Mutating a nanobody against a Pseudoalteromonas integrase

The target is a site-specific integrase from an unclassified Pseudoalteromonas, possibly a single domain of it: MKSLFLSMIKDHMYSKRYAKSTIEAYLFWIAAYIRFNNMQHPSSMGDTQVELYLNHLVNSQNVALGTQAQAVNALSFLYKEIINSPLIIINQSKQ

The starting nanobody, numbered sequentially like the target, is: QVQLQESGGGLVQAGGSLRLSCAASGNTSSIHLMGWYRQAPGKEREFVAAILRNGRAFYADSVKGRFTISRDNAKNTVYLQMNSLKPEDTAVYYCASDNDEYWGQGTQVTVSS

Predicted starting complex, target first:
Amino acid sequence: MKSLFLSMIKDHMYSKRYAKSTIEAYLFWIAAYIRFNNMQHPSSMGDTQVELYLNHLVNSQNVALGTQAQAVNALSFLYKEIINSPLIIINQSKQ
Amino acid sequence: QVQLQESGGGLVQAGGSLRLSCAASGNTSSIHLMGWYRQAPGKEREFVAAILRNGRAFYADSVKGRFTISRDNAKNTVYLQMNSLKPEDTAVYYCASDNDEYWGQGTQVTVSS
């Protein structure tokens, strides 16, 4: 892993005793989200970019609902625990 | 392009303190995260600390409570205050930014017992 940002997240999750499989899944989804948004930093993005990415997973990649939920969880974690700017759309739609 | 320059390393006795600095130049408006790795001889580099532009800071467990990272956005400079230093903190400390393609030259920190 070559990204300072992803390395920081990995170290943080490890220190919080997340399971290895959960860490790997979250890093995968966070990296994919960043790539989808042309390598823009997540702290300059938010609800709009997350919604576009989740719609892309459903509409263009035909991702199963269970897999989409993994992406939602990873991005919710990213903005709540790392960026400290919780997403409004995810909190409302996690029913 | 972004250039990073570390300073502040040196030799210190265990229990002592050092303050590292990393000045960024070039296209600094695109930097959202700056931080530090370290690498001891014969070991893999390891994450030390990082700070987001909004001030949110993250630390490796091995340095938490002893090291403090801070940021002066006007100077595009990040500081690592290292207190209660231990011999196992001996390493070359590298500054890094969002894009890991931009690393400083490194600054040596040596902690003697």

All structures and binding effects described here are inferred by computation rather than observed.

Round 1 makes D98S and N99P in the binder's CDR3. Asp98 rests against target His41, while Asn99 has no lasting contact. The pair is predicted to bind more tightly and becomes the working design. Pro99 takes over at His41, Ser98 grazes the target, and binder Glu101 gains hydrogen bonds to target Ser3 and the Leu4 backbone. Proline may stiffen the loop while serine relieves crowding, though their effects cannot be separated here.

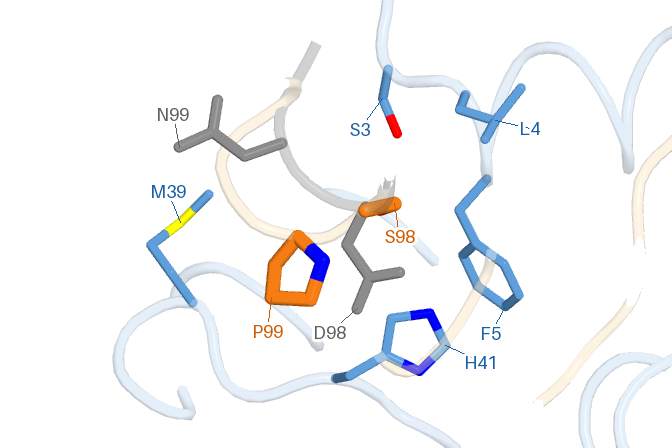
D98S and N99P near target Ser3, Leu4, Phe5, Met39 and His41, with old side chains gray, new ones orange and target residues blue. In every panel, a dashed line is a polar contact in that particular model; only those that persist from model to model count as bonds in the text.

Round 2 makes L33T in CDR1, where leucine lies against target Leu4, Phe5 and Met8. Predicted binding improves, and the mutation is carried forward. Thr33 keeps the Leu4 contact and hydrogen-bonds to target His41, while binder Leu52 picks up Phe5 and Met8. The smaller residue probably helps by adding a polar bond and letting a neighbor cover the hydrophobic surface.

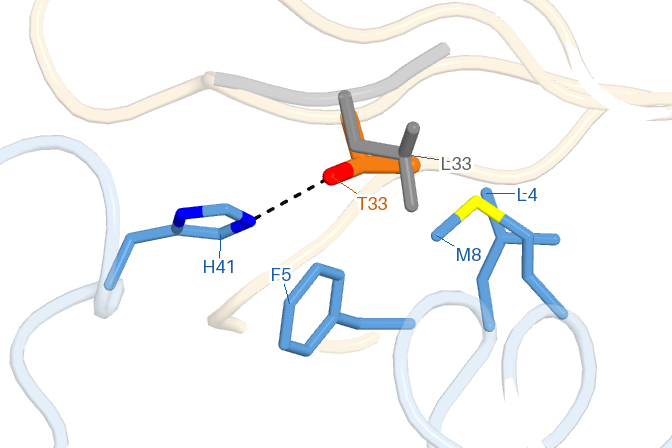
L33T beside target Leu4, Phe5, Met8 and His41.

Round 3 combines M34I in CDR1 with A57T in CDR2. Met34 only brushes target Leu4, and Ala57 makes no regular contact. The variant is expected to grip more loosely, so it is dropped. Neither position changes its contacts, yet binder Leu52 loses target Ile83, and binder Asp61 and Lys64 lose hydrogen bonds to target Ser15. The local contacts do not explain these shifts.

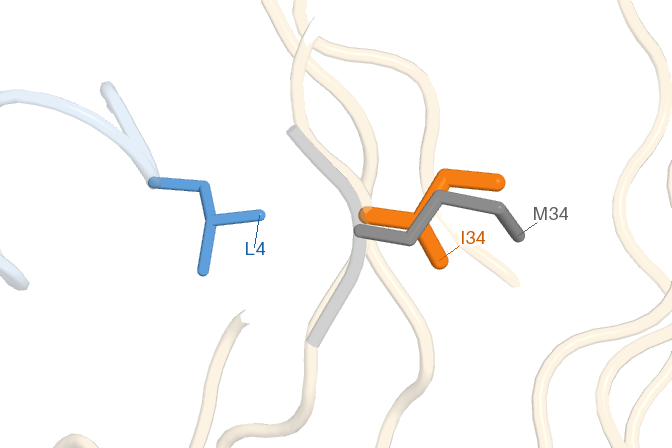
M34I beside target Leu4.

Round 4 brings T33I, L52F, F58Y and S98N. Thr33 bonds to target His41, and Ser98 now bonds to the target's Phe5 backbone. In CDR2, Leu52 meets target Phe5, Met8 and Ile83, and Phe58 meets Met8, His12 and Ile82. Modeling suggests a large loss of affinity, and the working design stays. Ile33 restores leucine-like contacts without the His41 bond, Phe52 loses Ile83, and Asn98 moves to His41. Tyr58 bonds to the Ile82 backbone, but the combined enlargements may disturb the fit.

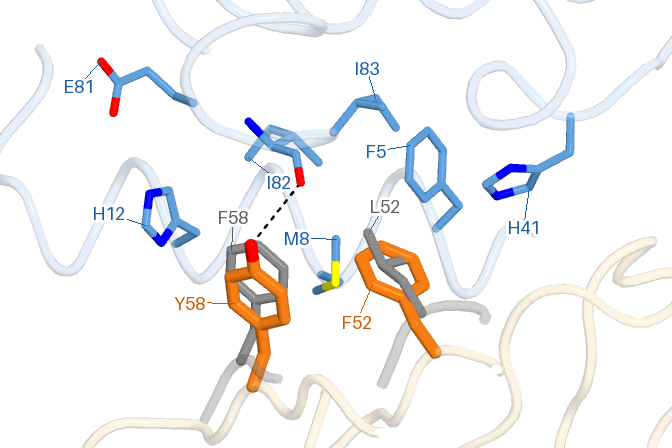
F58Y and L52F among target Phe5, Met8, His12, Ile82 and Ile83.

Round 5 tries L52I, R56H, S98R and E101T. Leu52 covers the target's hydrophobic patch, while Arg56, Ser98 and Glu101 bond to the backbone of target Glu81, Phe5 and Leu4, respectively. Binding is predicted to be far weaker, and the set is rejected. The variant has no reliable placement on the target. Replacing several hydrogen-bonding residues together is a plausible cause.

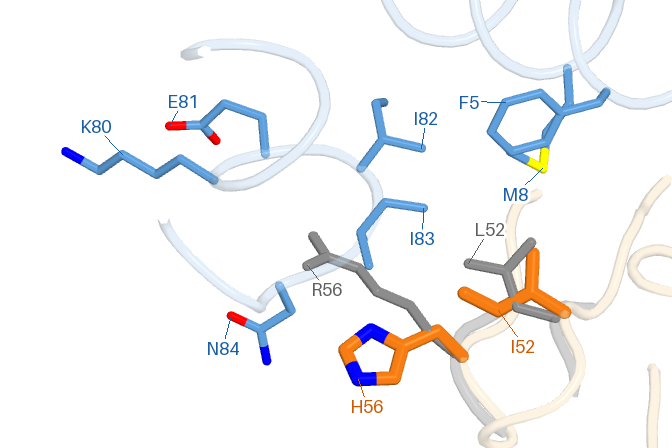
L52I and R56H, overlaid on the working design's pose, near target Phe5, Met8, Glu81, Ile82 and Ile83.

Round 6 pairs S29F in CDR1 with S98N. Ser29 has no stable target contact, and Ser98 bonds to the target's Phe5 backbone. The modeled hold is looser, so neither is kept. Phe29 finds no partner, Asn98 keeps the bond and leans on target Leu4 and Phe5, and binder Arg56 loses target Asn84. These small differences offer no clear explanation.

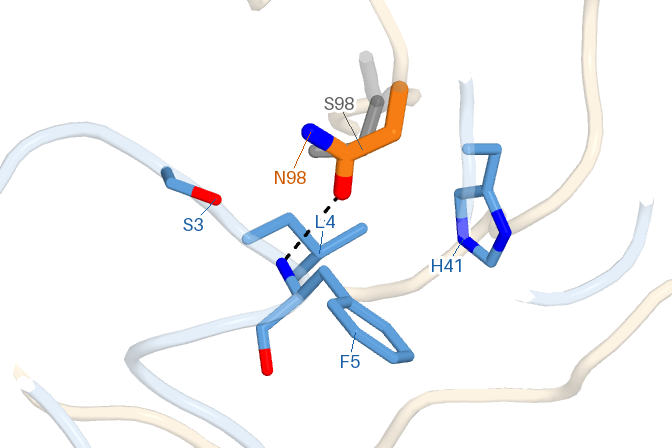
S98N near target Ser3, Leu4, Phe5 and His41.

Round 7 makes N54R in CDR2 and E101K. Asn54 bonds to the target's Ile83 backbone, and Glu101 to target Ser3 and the Leu4 backbone. The pair is predicted to bind more loosely and is set aside. Arg54 merely skims target Ser43, and Lys101 disengages, although binder Asp100 steps in at Lys2 and Ser3. Glutamate can accept hydrogen bonds from backbone amides at the start of a helix and lysine cannot, which may account for part of the loss.

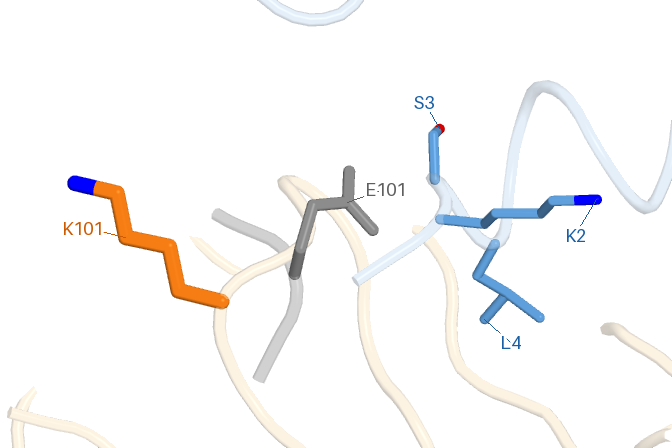
E101K near target Lys2, Ser3 and Leu4.

Round 8 combines N54S, F58Y, S98N and E101L. Asn54, Ser98 and Glu101 all bond to the target's backbone, and Phe58 sits against target Met8, His12 and Ile82. Predicted binding deteriorates sharply, leaving the working design in place. No trustworthy complex emerges. Leucine cannot supply Glu101's hydrogen bonds, but any of the mutations could contribute.

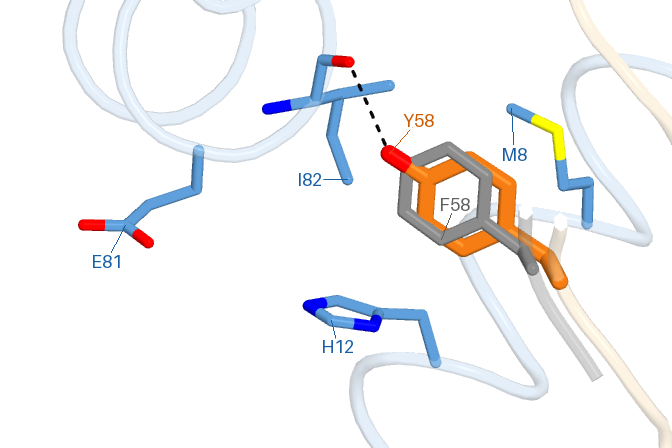
F58Y near target Met8, His12, Glu81 and Ile82.

Round 9 again uses F58Y, S98N and E101L, replacing the same contacts, now with H32Y in CDR1, where histidine touches target His41. This binder is expected to grip far more loosely and is discarded. Its position on the target is also unresolved. With Asn54 intact this time, suspicion falls on the shared mutations, without singling one out.

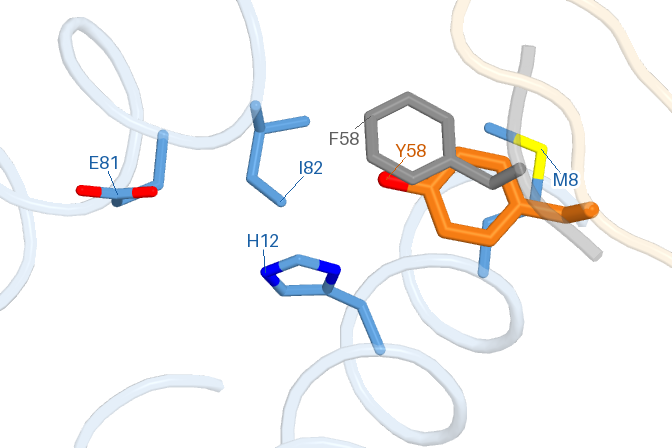
F58Y with target Met8, His12, Glu81 and Ile82.

Round 10 introduces M34I and G35M in CDR1, and L52I and Y59I in CDR2. Met34 and Gly35 brush target Leu4, Tyr59 brushes target Asp11, and Leu52 meets Phe5, Met8 and Ile83. Modeling suggests much lower affinity, and nothing is kept. No dependable binding arrangement is found. Glycine has no side chain, so a methionine at 35 might crowd the target or the nanobody's own fold.

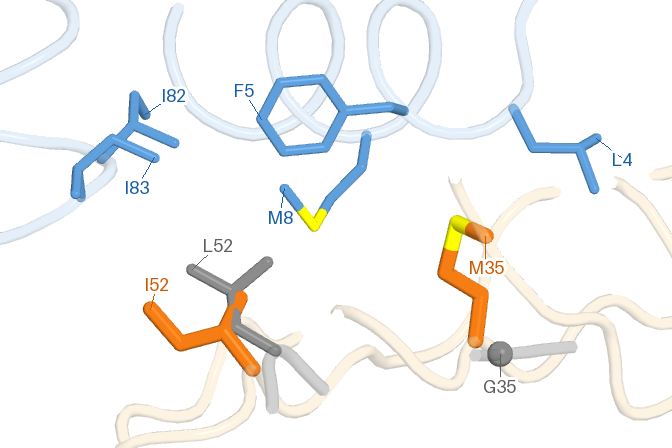
L52I and G35M near target Leu4, Phe5, Met8, Ile82 and Ile83.

Round 11 makes R56N and S98Y. Arg56 bonds to the target's Glu81 backbone and touches Asn84, while Ser98 bonds to its Phe5 backbone. Predicted binding weakens, so the working design stands. Both bonds disappear. The shorter Asn56 hardly reaches the target, and Tyr98 spreads over target Ser3, Phe5 and His41. Binder His32 gains a bond to His41, but the new contacts apparently do not repay the losses.

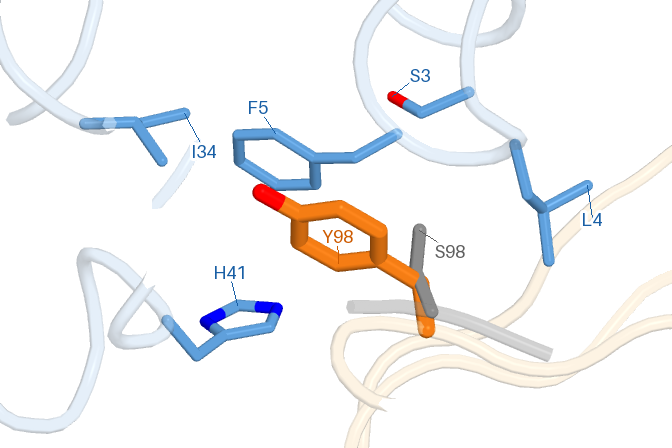
S98Y among target Ser3, Leu4, Phe5, Ile34 and His41.

Round 12 places S97F and S98W in CDR3. Ser97 grazes target Leu4, and Ser98 holds its bond to the Phe5 backbone. The computed hold is looser, and the pair is dropped. Phe97 adds no contact. Trp98 bonds to target Ser3 and reaches Phe5, Ile34, His41 and Pro42, but the Phe5 bond and binder Glu101's bonds vanish. The added bulk may displace the loop, so touching more surface need not help.

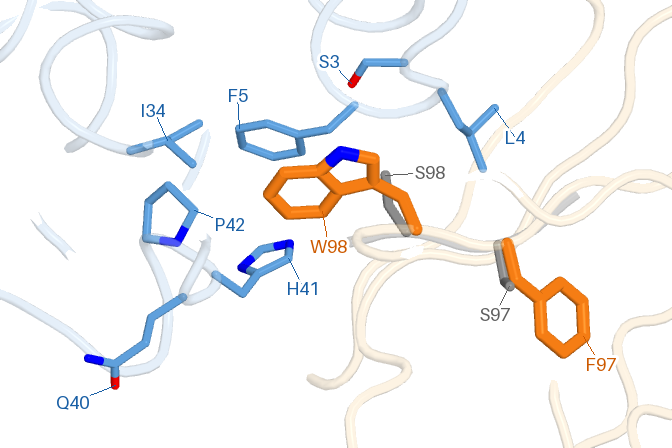
S98W and S97F near target Ser3, Leu4, Phe5, Ile34, His41 and Pro42.

Round 13 combines T28I and M34I in CDR1 with R53P and N54T in CDR2. Thr28 and Arg53 have no persistent contacts, Met34 brushes target Leu4, and Asn54 bonds to the target's Ile83 backbone. The variant is predicted to bind more tightly and becomes the working design. Pro53 settles against target His41 as binder His32 leaves it. Thr54 gives up the Ile83 bond, while Ile28 and Ile34 add no contacts. Binder Leu52 trades target Phe5 for Ile82, and binder Ser98 gains a bond to target Ser3. Proline may reshape CDR2 favorably, though no mutation is isolated. Ile34 and the loss of Asn54 are evidently tolerable in this combination.

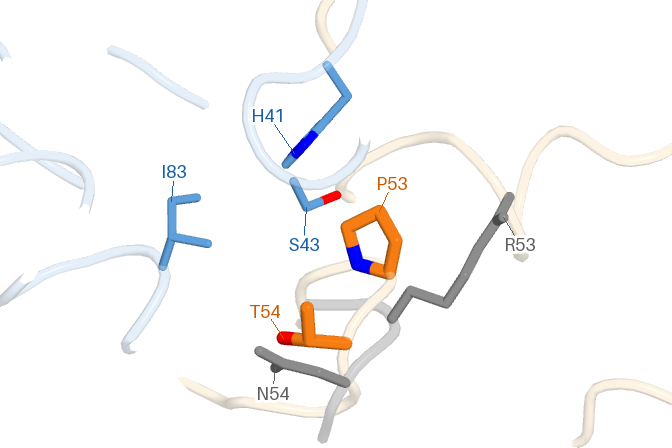
R53P and N54T near target His41, Ser43 and Ile83.

Round 14 tries T33I, G35R, A96I and P99F. Thr33 bonds to target His41, Gly35 and CDR3's Ala96 lie by target Leu4, and Pro99 nestles against Ile34, Met39 and His41 of the target. Predicted binding deteriorates greatly, and the set is rejected. The model cannot place this variant with any certainty. Every replacement is larger, so crowding around Leu4 and His41 is a reasonable guess.

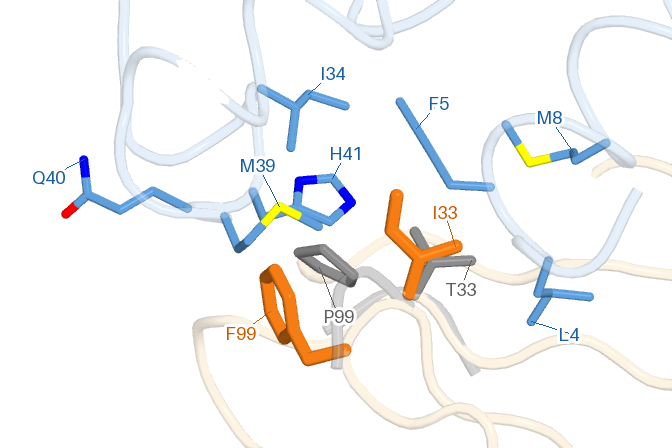
P99F and T33I, overlaid on the working design's pose, near target Leu4, Phe5, Ile34, Met39 and His41.

Round 15 makes P99G alone, removing the ring that meets target Ile34, Met39 and His41. The binder is expected to grip more loosely, so proline stays. Gly99 makes no lasting contact, and binder Ser98 loses its bonds to target Ser3 and the Phe5 backbone. Proline therefore seems both to supply a contact surface and to hold its neighbor in position.

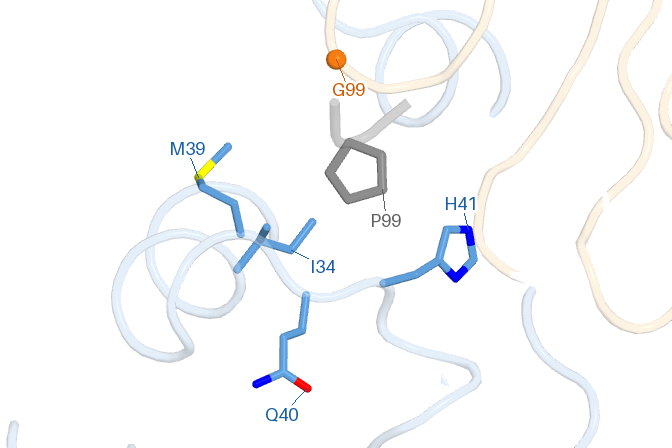
P99G near target Ile34, Met39, Gln40 and His41.

Round 16 makes A57T alone, at a position with no regular target contact. Modeling suggests that affinity is about the same, and the mutation is not adopted. Thr57 also stays clear of the target, which probably explains the neutral result, although binder Tyr37 gains a bond to the target's Lys2 backbone.

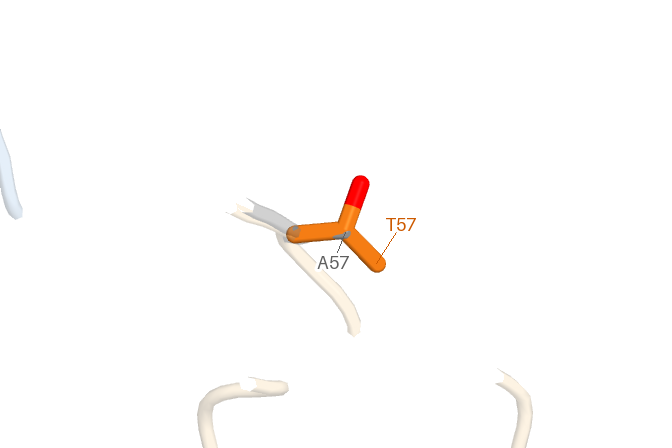
A57T, with no target residue close enough to be drawn.

Round 17 pairs L52Q with F58L. Leu52 covers target Met8, Ile82 and Ile83, and Phe58 covers Met8, His12 and Ile82. Binding is predicted to be far weaker, and the working design stays. No credible docked structure results. Making one residue polar and the other smaller probably leaves their shared hydrophobic patch poorly covered.

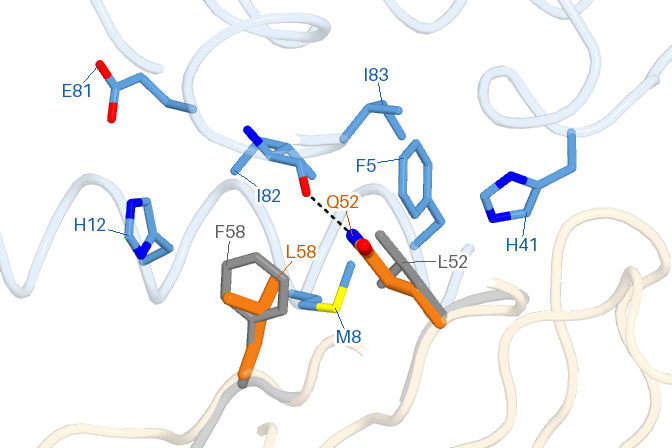
L52Q and F58L near target Met8, His12, Ile82 and Ile83.

The best design comes from round 13 and carries T28I, L33T, M34I, R53P, N54T, D98S and N99P. It is predicted to bind far better than the start, with a confidently modeled interface. Its sequence is: QVQLQESGGGLVQAGGSLRLSCAASGNISSIHTIGWYRQAPGKEREFVAAILPTGRAFYADSVKGRFTISRDNAKNTVYLQMNSLKPEDTAVYYCASSPDEYWGQGTQVTVSS

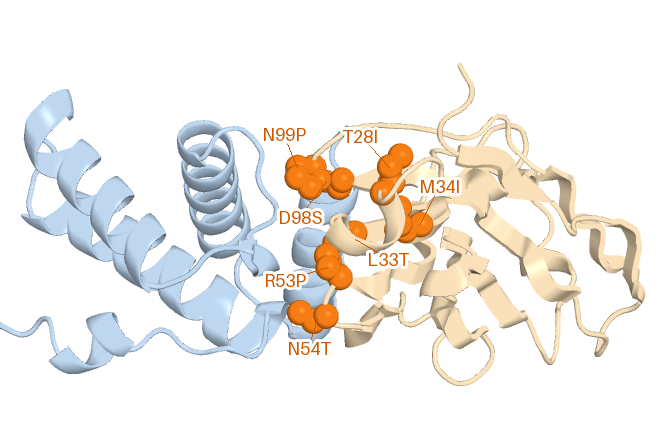
The whole final complex, with the target pale blue, the binder pale orange and side chains that differ from the start as orange spheres.

Against this target, the predictions favor hydrophobic cover for Leu4, Met8, Ile82 and Ile83, supplied by binder Leu52 and Phe58 together with framework Tyr37 and Phe47, which were never varied. Around target His41, they favor compact side chains: threonine at binder position 33 for a hydrogen bond, proline at 99 for contact and rigidity, and, less certainly, proline at 53.

The predictions also favor polar partners at the edges of that patch, with binder Ser98 and Glu101 near target Ser3 to Phe5, and binder Arg56 long enough to reach the backbone of target Glu81 and Ile82. They argue against glycine at binder position 99 and, on the evidence of combined mutations only, against bulk at 35 and 96 to 99, larger hydrophobic residues at 33, and replacing Leu52, Arg56, Phe58 or Glu101.